# Reading a minibinder's interface with a Pyricularia oryzae protein

The starting design was a 91-residue minibinder that sat with its third helix against a helical surface of the fungal N-terminal domain-containing protein from Pyricularia oryzae. Every structure and effect described here came from computation rather than measurement.

Target sequence: MDPITISTAVITFAGAVVSIGKGIRKLKSLARTDADFCDLLNELEMLHVFAQQASHTVDGLGRSSDVLASSAQALERIRWDLCKTAAELDVLATDLALASSGRVDKQGQARIPKLKWQQNKKTVAELRVQCRRSRDNMALLLNMLQPSLLT

Starting binder: MIKALAKALKEPLEKGDEQGALNVLIQYSDKIESARFFFLADLLSQFLRGEIDEDELEYYRKKLFKNDENKEAVKKIVEMFKEYKRRRARQ

Predicted structure:
Amino acid sequence: MDPITISTAVITFAGAVVSIGKGIRKLKSLARTDADFCDLLNELEMLHVFAQQASHTVDGLGRSSDVLASSAQALERIRWDLCKTAAELDVLATDLALASSGRVDKQGQARIPKLKWQQNKKTVAELRVQCRRSRDNMALLLNMLQPSLLT
Amino acid sequence: MIKALAKALKEPLEKGDEQGALNVLIQYSDKIESARFFFLADLLSQFLRGEIDEDELEYYRKKLFKNDENKEAVKKIVEMFKEYKRRRARQ
């Protein structure tokens, strides 16, 4: 992977981390009472922390790092998987926002019909699986980069 | 805004500038802060490298943009990349 390609991967990795944070905040405003969504939110927040650490490490190694170049294929696969998680979170948050369509409870918070929560349970389950994979990939990435951080 | 994206993609794809076309899409994705457009750029990059086929690309396009107001414009953009790849393969 040449330096320009590595720079693009670093930038899009950081973009995916930002997007996950935005998706978490959006989903938090929508998913207050459903236990499956609360579990998903906790898992996404853990992913976000790990992804922030990984993004910071990758950024700290720099665009010209020989370590990033030698790990380019693994970095690209891990980055792609994280971007997929960010995109799927965005889809879910957008779909739930559409389902609320100006409905609010007495506290002024978005209200989603019970049927719409039920219709999204499979999507929530699928995103939880994807989220766990992304978290495992962040841990793998950090482990692969540990020797570089000691120098 | 998305019509401007399709217009901006024409020249690099006509010239065979694959990285230029992907950069246009990445810049657009960053501008509108859209995780789905970032991932679309990733999918198209993999498609051009032969890592995913047309069926897998279409599966993700439909999944990501099913309820999006811009889904027809996104479909057009994906078709531009598909046609480019078919043209490249005939050369």

On binder helix 3, Phe39 lay among target Trp80, Cys83, Lys84 and Ala87, while Arg36, Asp42 and Arg49 formed salt bridges with target Asp90, Arg79 and Glu76, respectively. Helix 4 added contacts alongside. Each mutant was built on and compared with the best design so far, the current lead, and all substitutions were in the binder.

## Helix 3 and its neighbors

The A35G/Q46D mutant's predicted affinity fell sharply. Binder Ala35 had rested against target Ala86, and binder Gln46 against target Trp80, but the mutant could not be placed reliably. Glycine can loosen a helix and aspartate is a poor partner for an aromatic face, so either might have contributed.

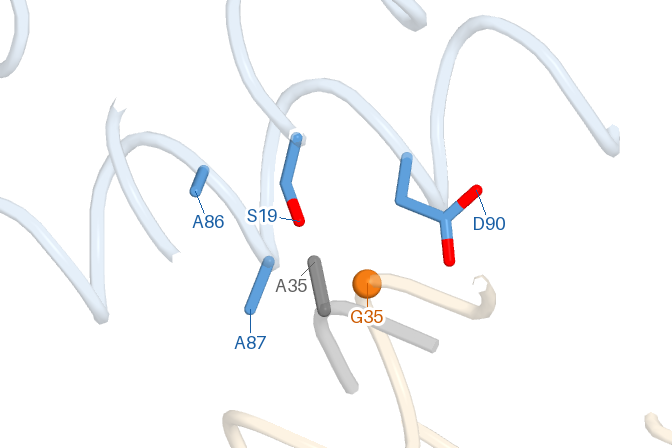
A35G overlaid on the earlier pose near target Ala86 and Asp90, with the old side chain gray, the new residue orange and target residues blue. In every panel, a dashed line is a polar contact in that particular model; the discussion ignores those that don't recur across predictions.

E33D with R36A likely made a much looser binder, and no dependable pose emerged. Binder Glu33 had paired with target Lys22, while binder Arg36 had bridged to target Asp90 and lain along Ala87 and Val91. Shortening both side chains plausibly undermined two salt bridges at once.

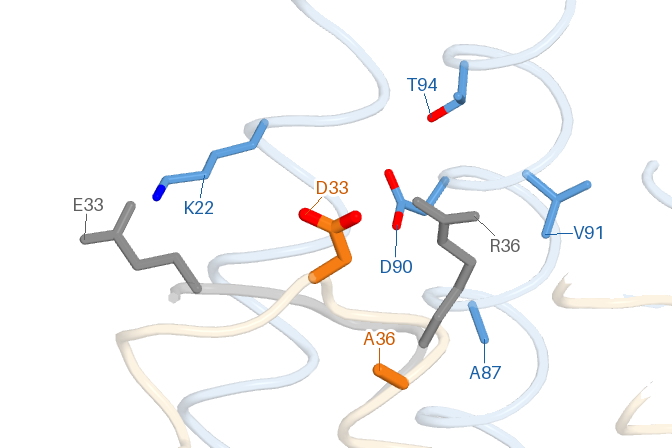
R36A and E33D overlaid on the earlier pose, near target Lys22, Asp90 and Val91.

Per the model, A35D with Q46L probably impaired recognition severely. A charge replaced the methyl beside target Ala86, and the binder's amide beside target Trp80 became a hydrocarbon. Burying that charge may have been costly, but the docking was too uncertain to tell.

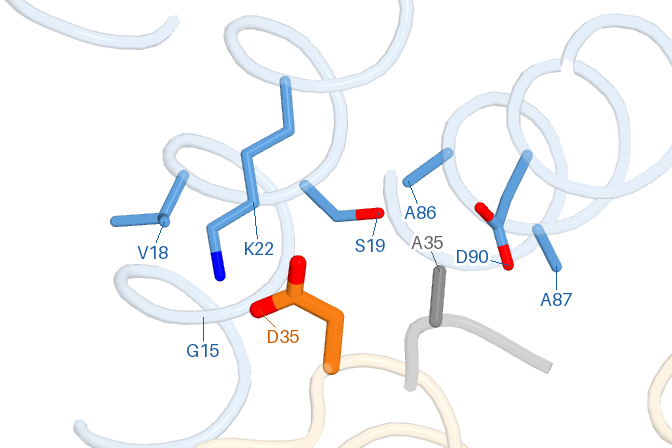
A35D near target Ser19, Ala86 and Asp90.

Applied to the current lead, K62Y was predicted to be binding-neutral. Neither side chain at this helix 4 position made a lasting target contact, and the substitution was not kept.

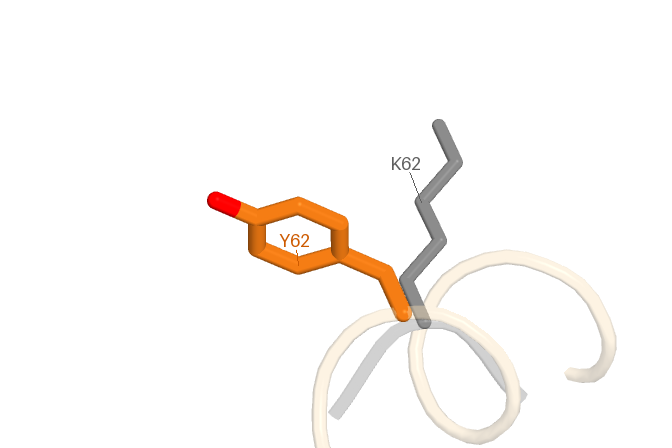
K62Y, with no target residue close enough to draw.

The complex bearing F39Q was likely far looser than the lead's, with no trustworthy binding geometry. The ring had fitted among target Trp80, Cys83, Lys84 and Ala87, and a polar amide presumably could not replace that broad hydrophobic contact.

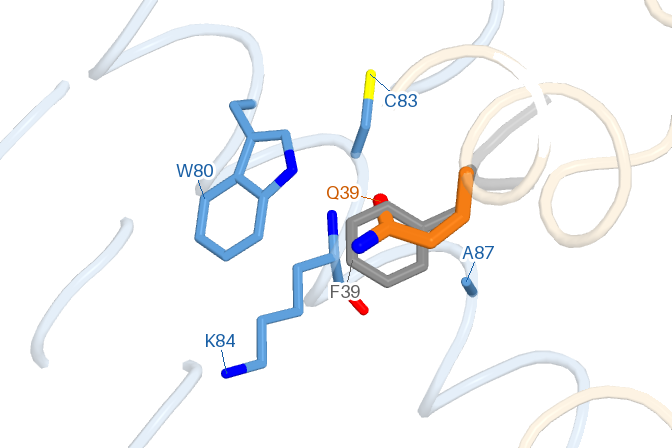
F39Q among target Trp80, Cys83, Lys84 and Ala87.

D42V with Y60W was likely an improvement, and this mutant became the lead. Binder Asp42 had paired with target Arg79 and leaned on Trp80, but also sat near the like-charged Glu76. Valine only grazed target Trp80. Binder Trp60 stayed against target Lys84 without tyrosine's hydrogen bond.

The pose shifted too: binder Ser34 hydrogen-bonded to target Asp90, binder Phe38 met target Gly15 and Cys83, and binder Gln46 lost its packing against target Trp80. Less repulsion or a broader ring could explain the gain.

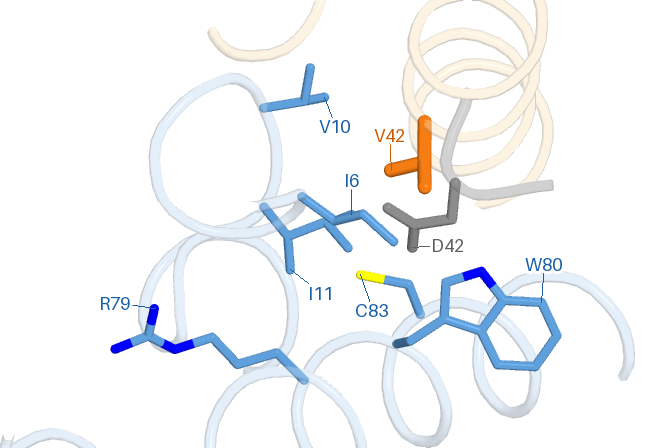
D42V near target Arg79, Trp80 and Cys83.

## The loop and the start of helix 3

The E18K/E33L mutant's predicted affinity was maintained, and the lead stayed. Binder position 18 had no steady partner either way. Binder Leu33 merely brushed target Lys22, suggesting that the former salt bridge was dispensable.

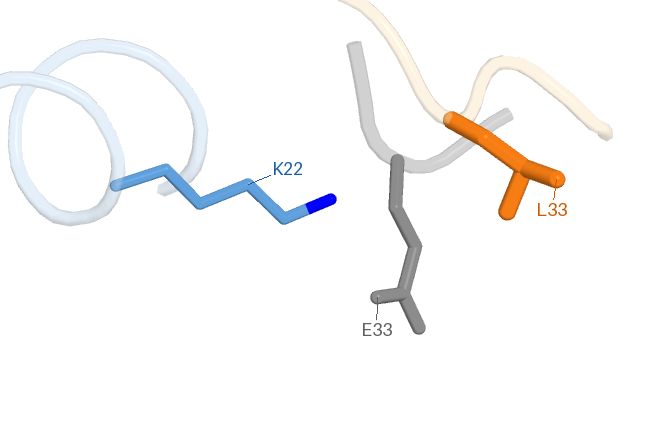
E33L beside target Lys22.

F38L with R49L likely made the binder neither tighter nor looser, and was set aside. Binder Leu38 touched target Thr12 and Gly15 instead of Gly15 and Cys83. Binder Arg49 only skimmed target Thr5 in this lead, so leucine had little to lose. Binder Val42, Leu43 and Gln46 gained packing against target Trp80, perhaps offsetting lost hydrogen bonds to target Asp90 and Trp80.

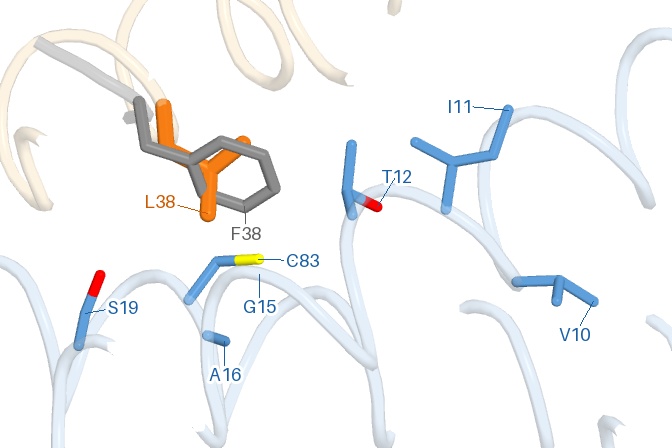
F38L near target Thr12, Gly15 and Cys83.

Per the model, E33Q with F38I probably enhanced recognition, and both were carried forward. Binder Gln33 replaced the salt bridge to target Lys22 with a hydrogen bond, and binder Ile38 settled on target Thr12 and Gly15, leaving Cys83. Binder Ile26 reached target Thr8 and Ile11, and binder Val42 reached target Arg79, although binder Ser34 and Leu64 lost contacts. A compact branched side chain may have let helix 2 approach, but neither substitution was tested alone.

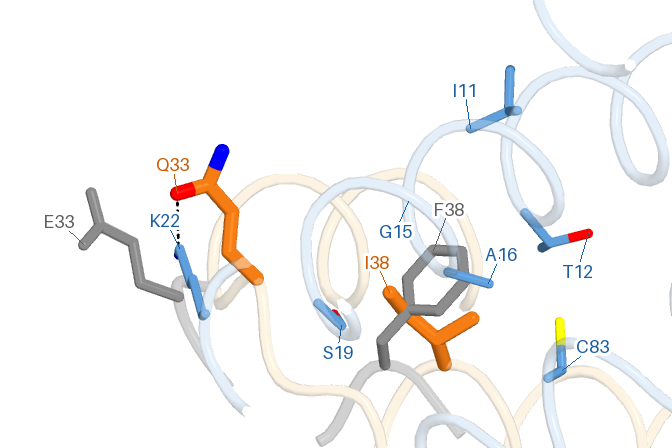
F38I and E33Q near target Thr12, Gly15 and Lys22.

Applied to the new lead, R36N with F39I was predicted to disfavor binding strongly, leaving no credible pose. Asparagine lacks the charge and reach that arginine used at target Asp90, and isoleucine probably covered less of the patch around target Trp80 and Ala87 than the ring had.

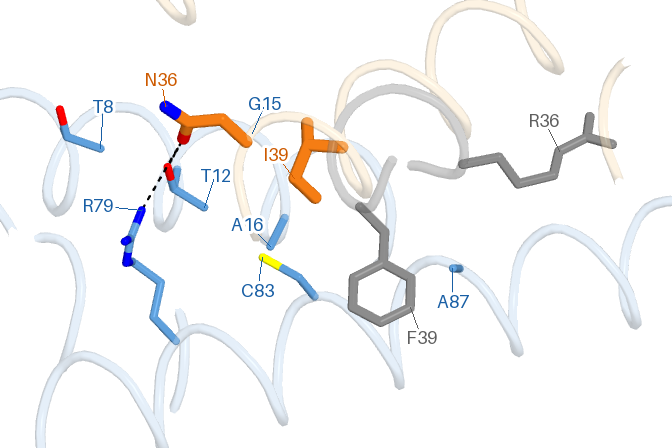
F39I and R36N, with target Thr12, Arg79, Cys83 and Ala87.

The complex bearing A35G alone was likely tighter, making this the current lead. Alanine had pressed against target Ala86 and Asp90, whereas glycine hydrogen-bonded to Asp90 through its backbone. The backbone of binder Ile32 took over from Gln33 in bonding to target Lys22, binder Gln19 bonded to target Thr8, and binder Ile26 moved onto target Thr12.

Removing the methyl apparently allowed a closer backbone fit. The earlier A35G/Q46D result may therefore have reflected Q46D or the different background.

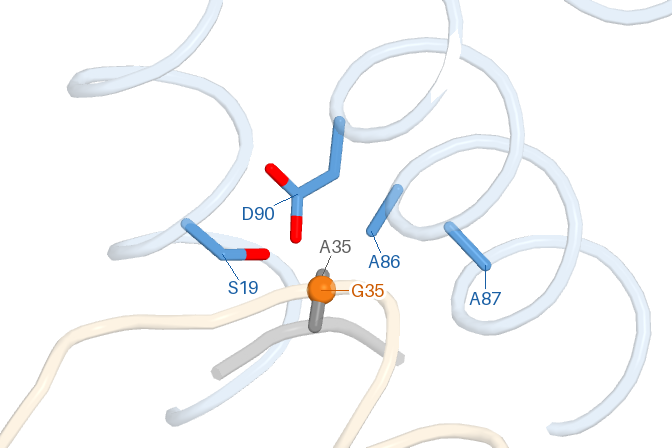
A35G near target Ser19, Ala86 and Asp90.

G35D with L64Y was likely a major setback, and the binder's placement became unreliable. Aspartate put a negative charge where the backbone had met target Asp90, a plausible source of repulsion. Binder Leu64 had only lightly touched target Ala87 and Val91, though tyrosine's bulk might also have interfered.

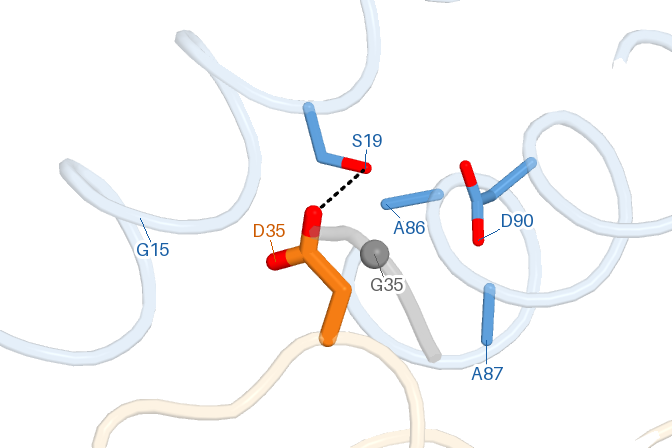
G35D near target Ser19, Ala86 and Asp90.

## The flanks and the center

Predicted affinity dropped steeply for the I32V/R49M mutant. Binder position 32 lost its backbone hydrogen bond to target Lys22, and position 49 exchanged a salt bridge with target Glu76, present again in this lead, for contact with target Ile6. Binder Gly35 gained a backbone bond to target Ser19, but contacts with target Thr8 and Thr12 were lost. Valine offers the same backbone groups as isoleucine, so altered seating seemed the likelier explanation.

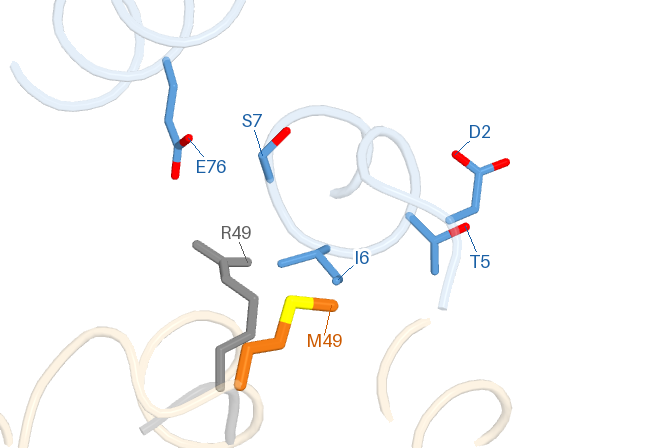
R49M near target Thr5, Ile6 and Glu76.

R49K likely left the binder no tighter or looser, and was not adopted. Lysine gave up the salt bridge with target Glu76 and just reached target Thr5, implying that this peripheral bridge contributed little.

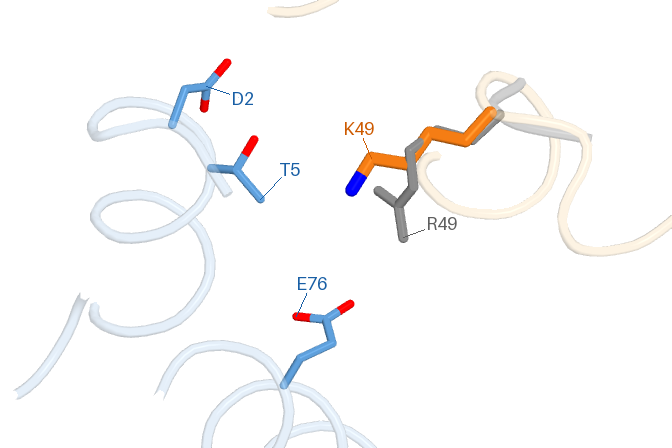
R49K near target Asp2, Thr5 and Glu76.

Per the model, F39T with V42A probably damaged recognition badly, and no convincing complex formed. Binder Phe39 had covered its patch around target Trp80, and binder Val42 had contacted target Thr12, Arg79 and Cys83. Shrinking both presumably hollowed out the interface's center.

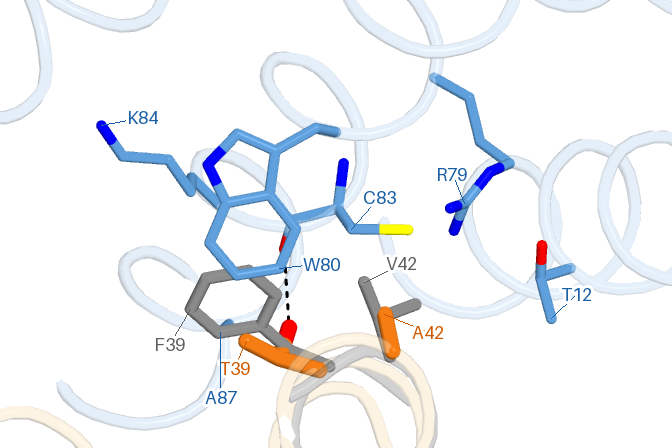
F39T and V42A near target Thr12, Arg79, Trp80 and Cys83.

Applied to the current lead, R49K with R61I was computed to be binding-neutral, so neither was kept. Binder Lys49 made only glancing contact with target Thr5 and Glu76 in place of the salt bridge, and binder position 61 had no steady contact before or after.

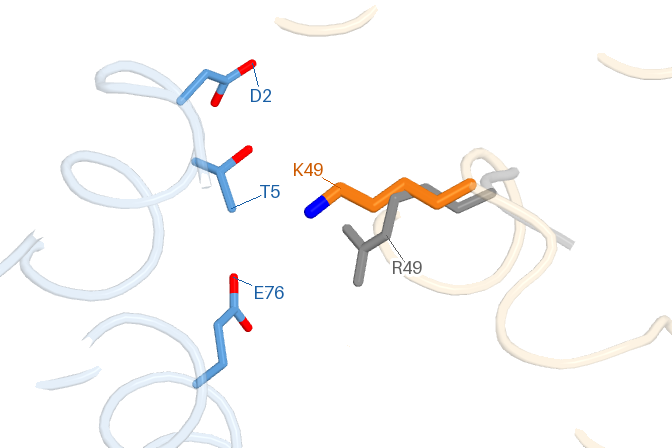
R49K beside target Asp2, Thr5 and Glu76.

The complex bearing G35E was likely much looser. Glutamate lay against target Ser19 and Ala86, with its charge near target Asp90 instead of glycine's backbone bond. The pose shifted, and binder Gln19, Ile26 and Ile32 lost their contacts, although binder Lys63 gained a salt bridge to target Glu88. Crowding and repulsion would fit both this result and the two mutants with aspartate here.

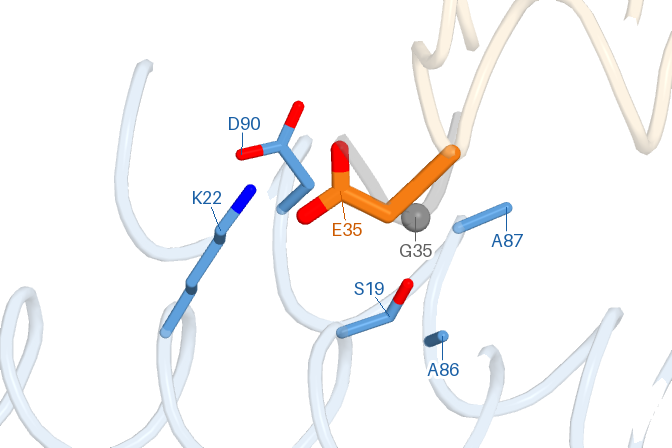
G35E near target Ser19, Ala86 and Asp90.

I32Q with I38Y was likely a setback. Binder Gln32 preserved the backbone bond to target Lys22, while binder Tyr38 contacted target Gly15 rather than Thr12. Binder Gln19 and Val42 lost their contacts with target Thr8 and Thr12, respectively. The larger ring may have held that target helix away, though I32Q could have contributed.

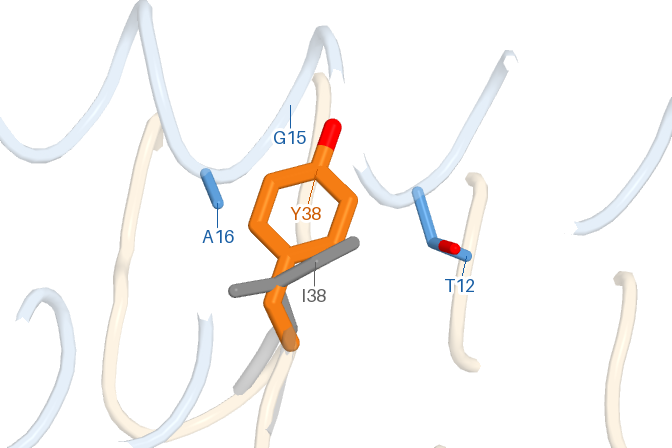
I38Y near target Thr12, Gly15 and Ala16.

## The whole interface

The best design was the lead produced by A35G alone. It carried E33Q, A35G, F38I, D42V and Y60W, had a confidently modelled interface, and was predicted to bind far better than the start.

Final binder: MIKALAKALKEPLEKGDEQGALNVLIQYSDKIQSGRFIFLAVLLSQFLRGEIDEDELEYWRKKLFKNDENKEAVKKIVEMFKEYKRRRARQ

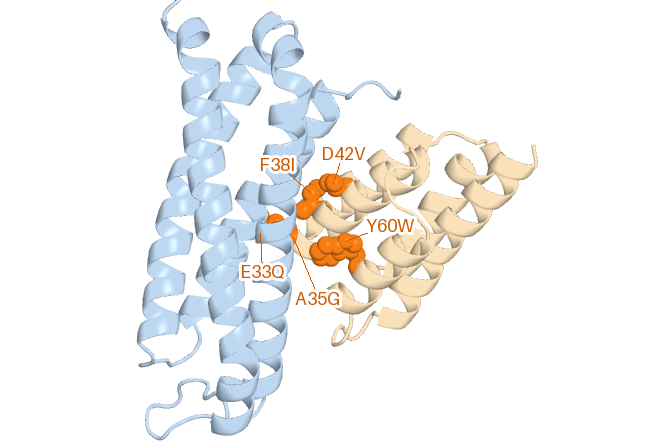
The final complex, with the target pale blue, the binder pale orange and side chains that differ from the start as orange spheres.

The predictions favored a binder anchored by an aromatic Phe39 against target Trp80, Cys83, Lys84 and Ala87. They also favored a long, positive Arg36 at target Asp90, although it was only ever replaced alongside another residue. In the later background, glycine suited position 35, where the backbone could bond to target Asp90. Compact hydrophobic residues at binder positions 38 and 42, glutamine at 33 and tryptophan at 60 arrived in favorable pairs, so their separate contributions remained unresolved.

The salt bridges from binder positions 33 and 49 looked optional, and the changes at 18, 61 and 62 appeared indifferent. What the predictions argued against was an acidic side chain at 35, smaller replacements at 36 or 39 and, more tentatively, tyrosine at 38 or aspartate at 46.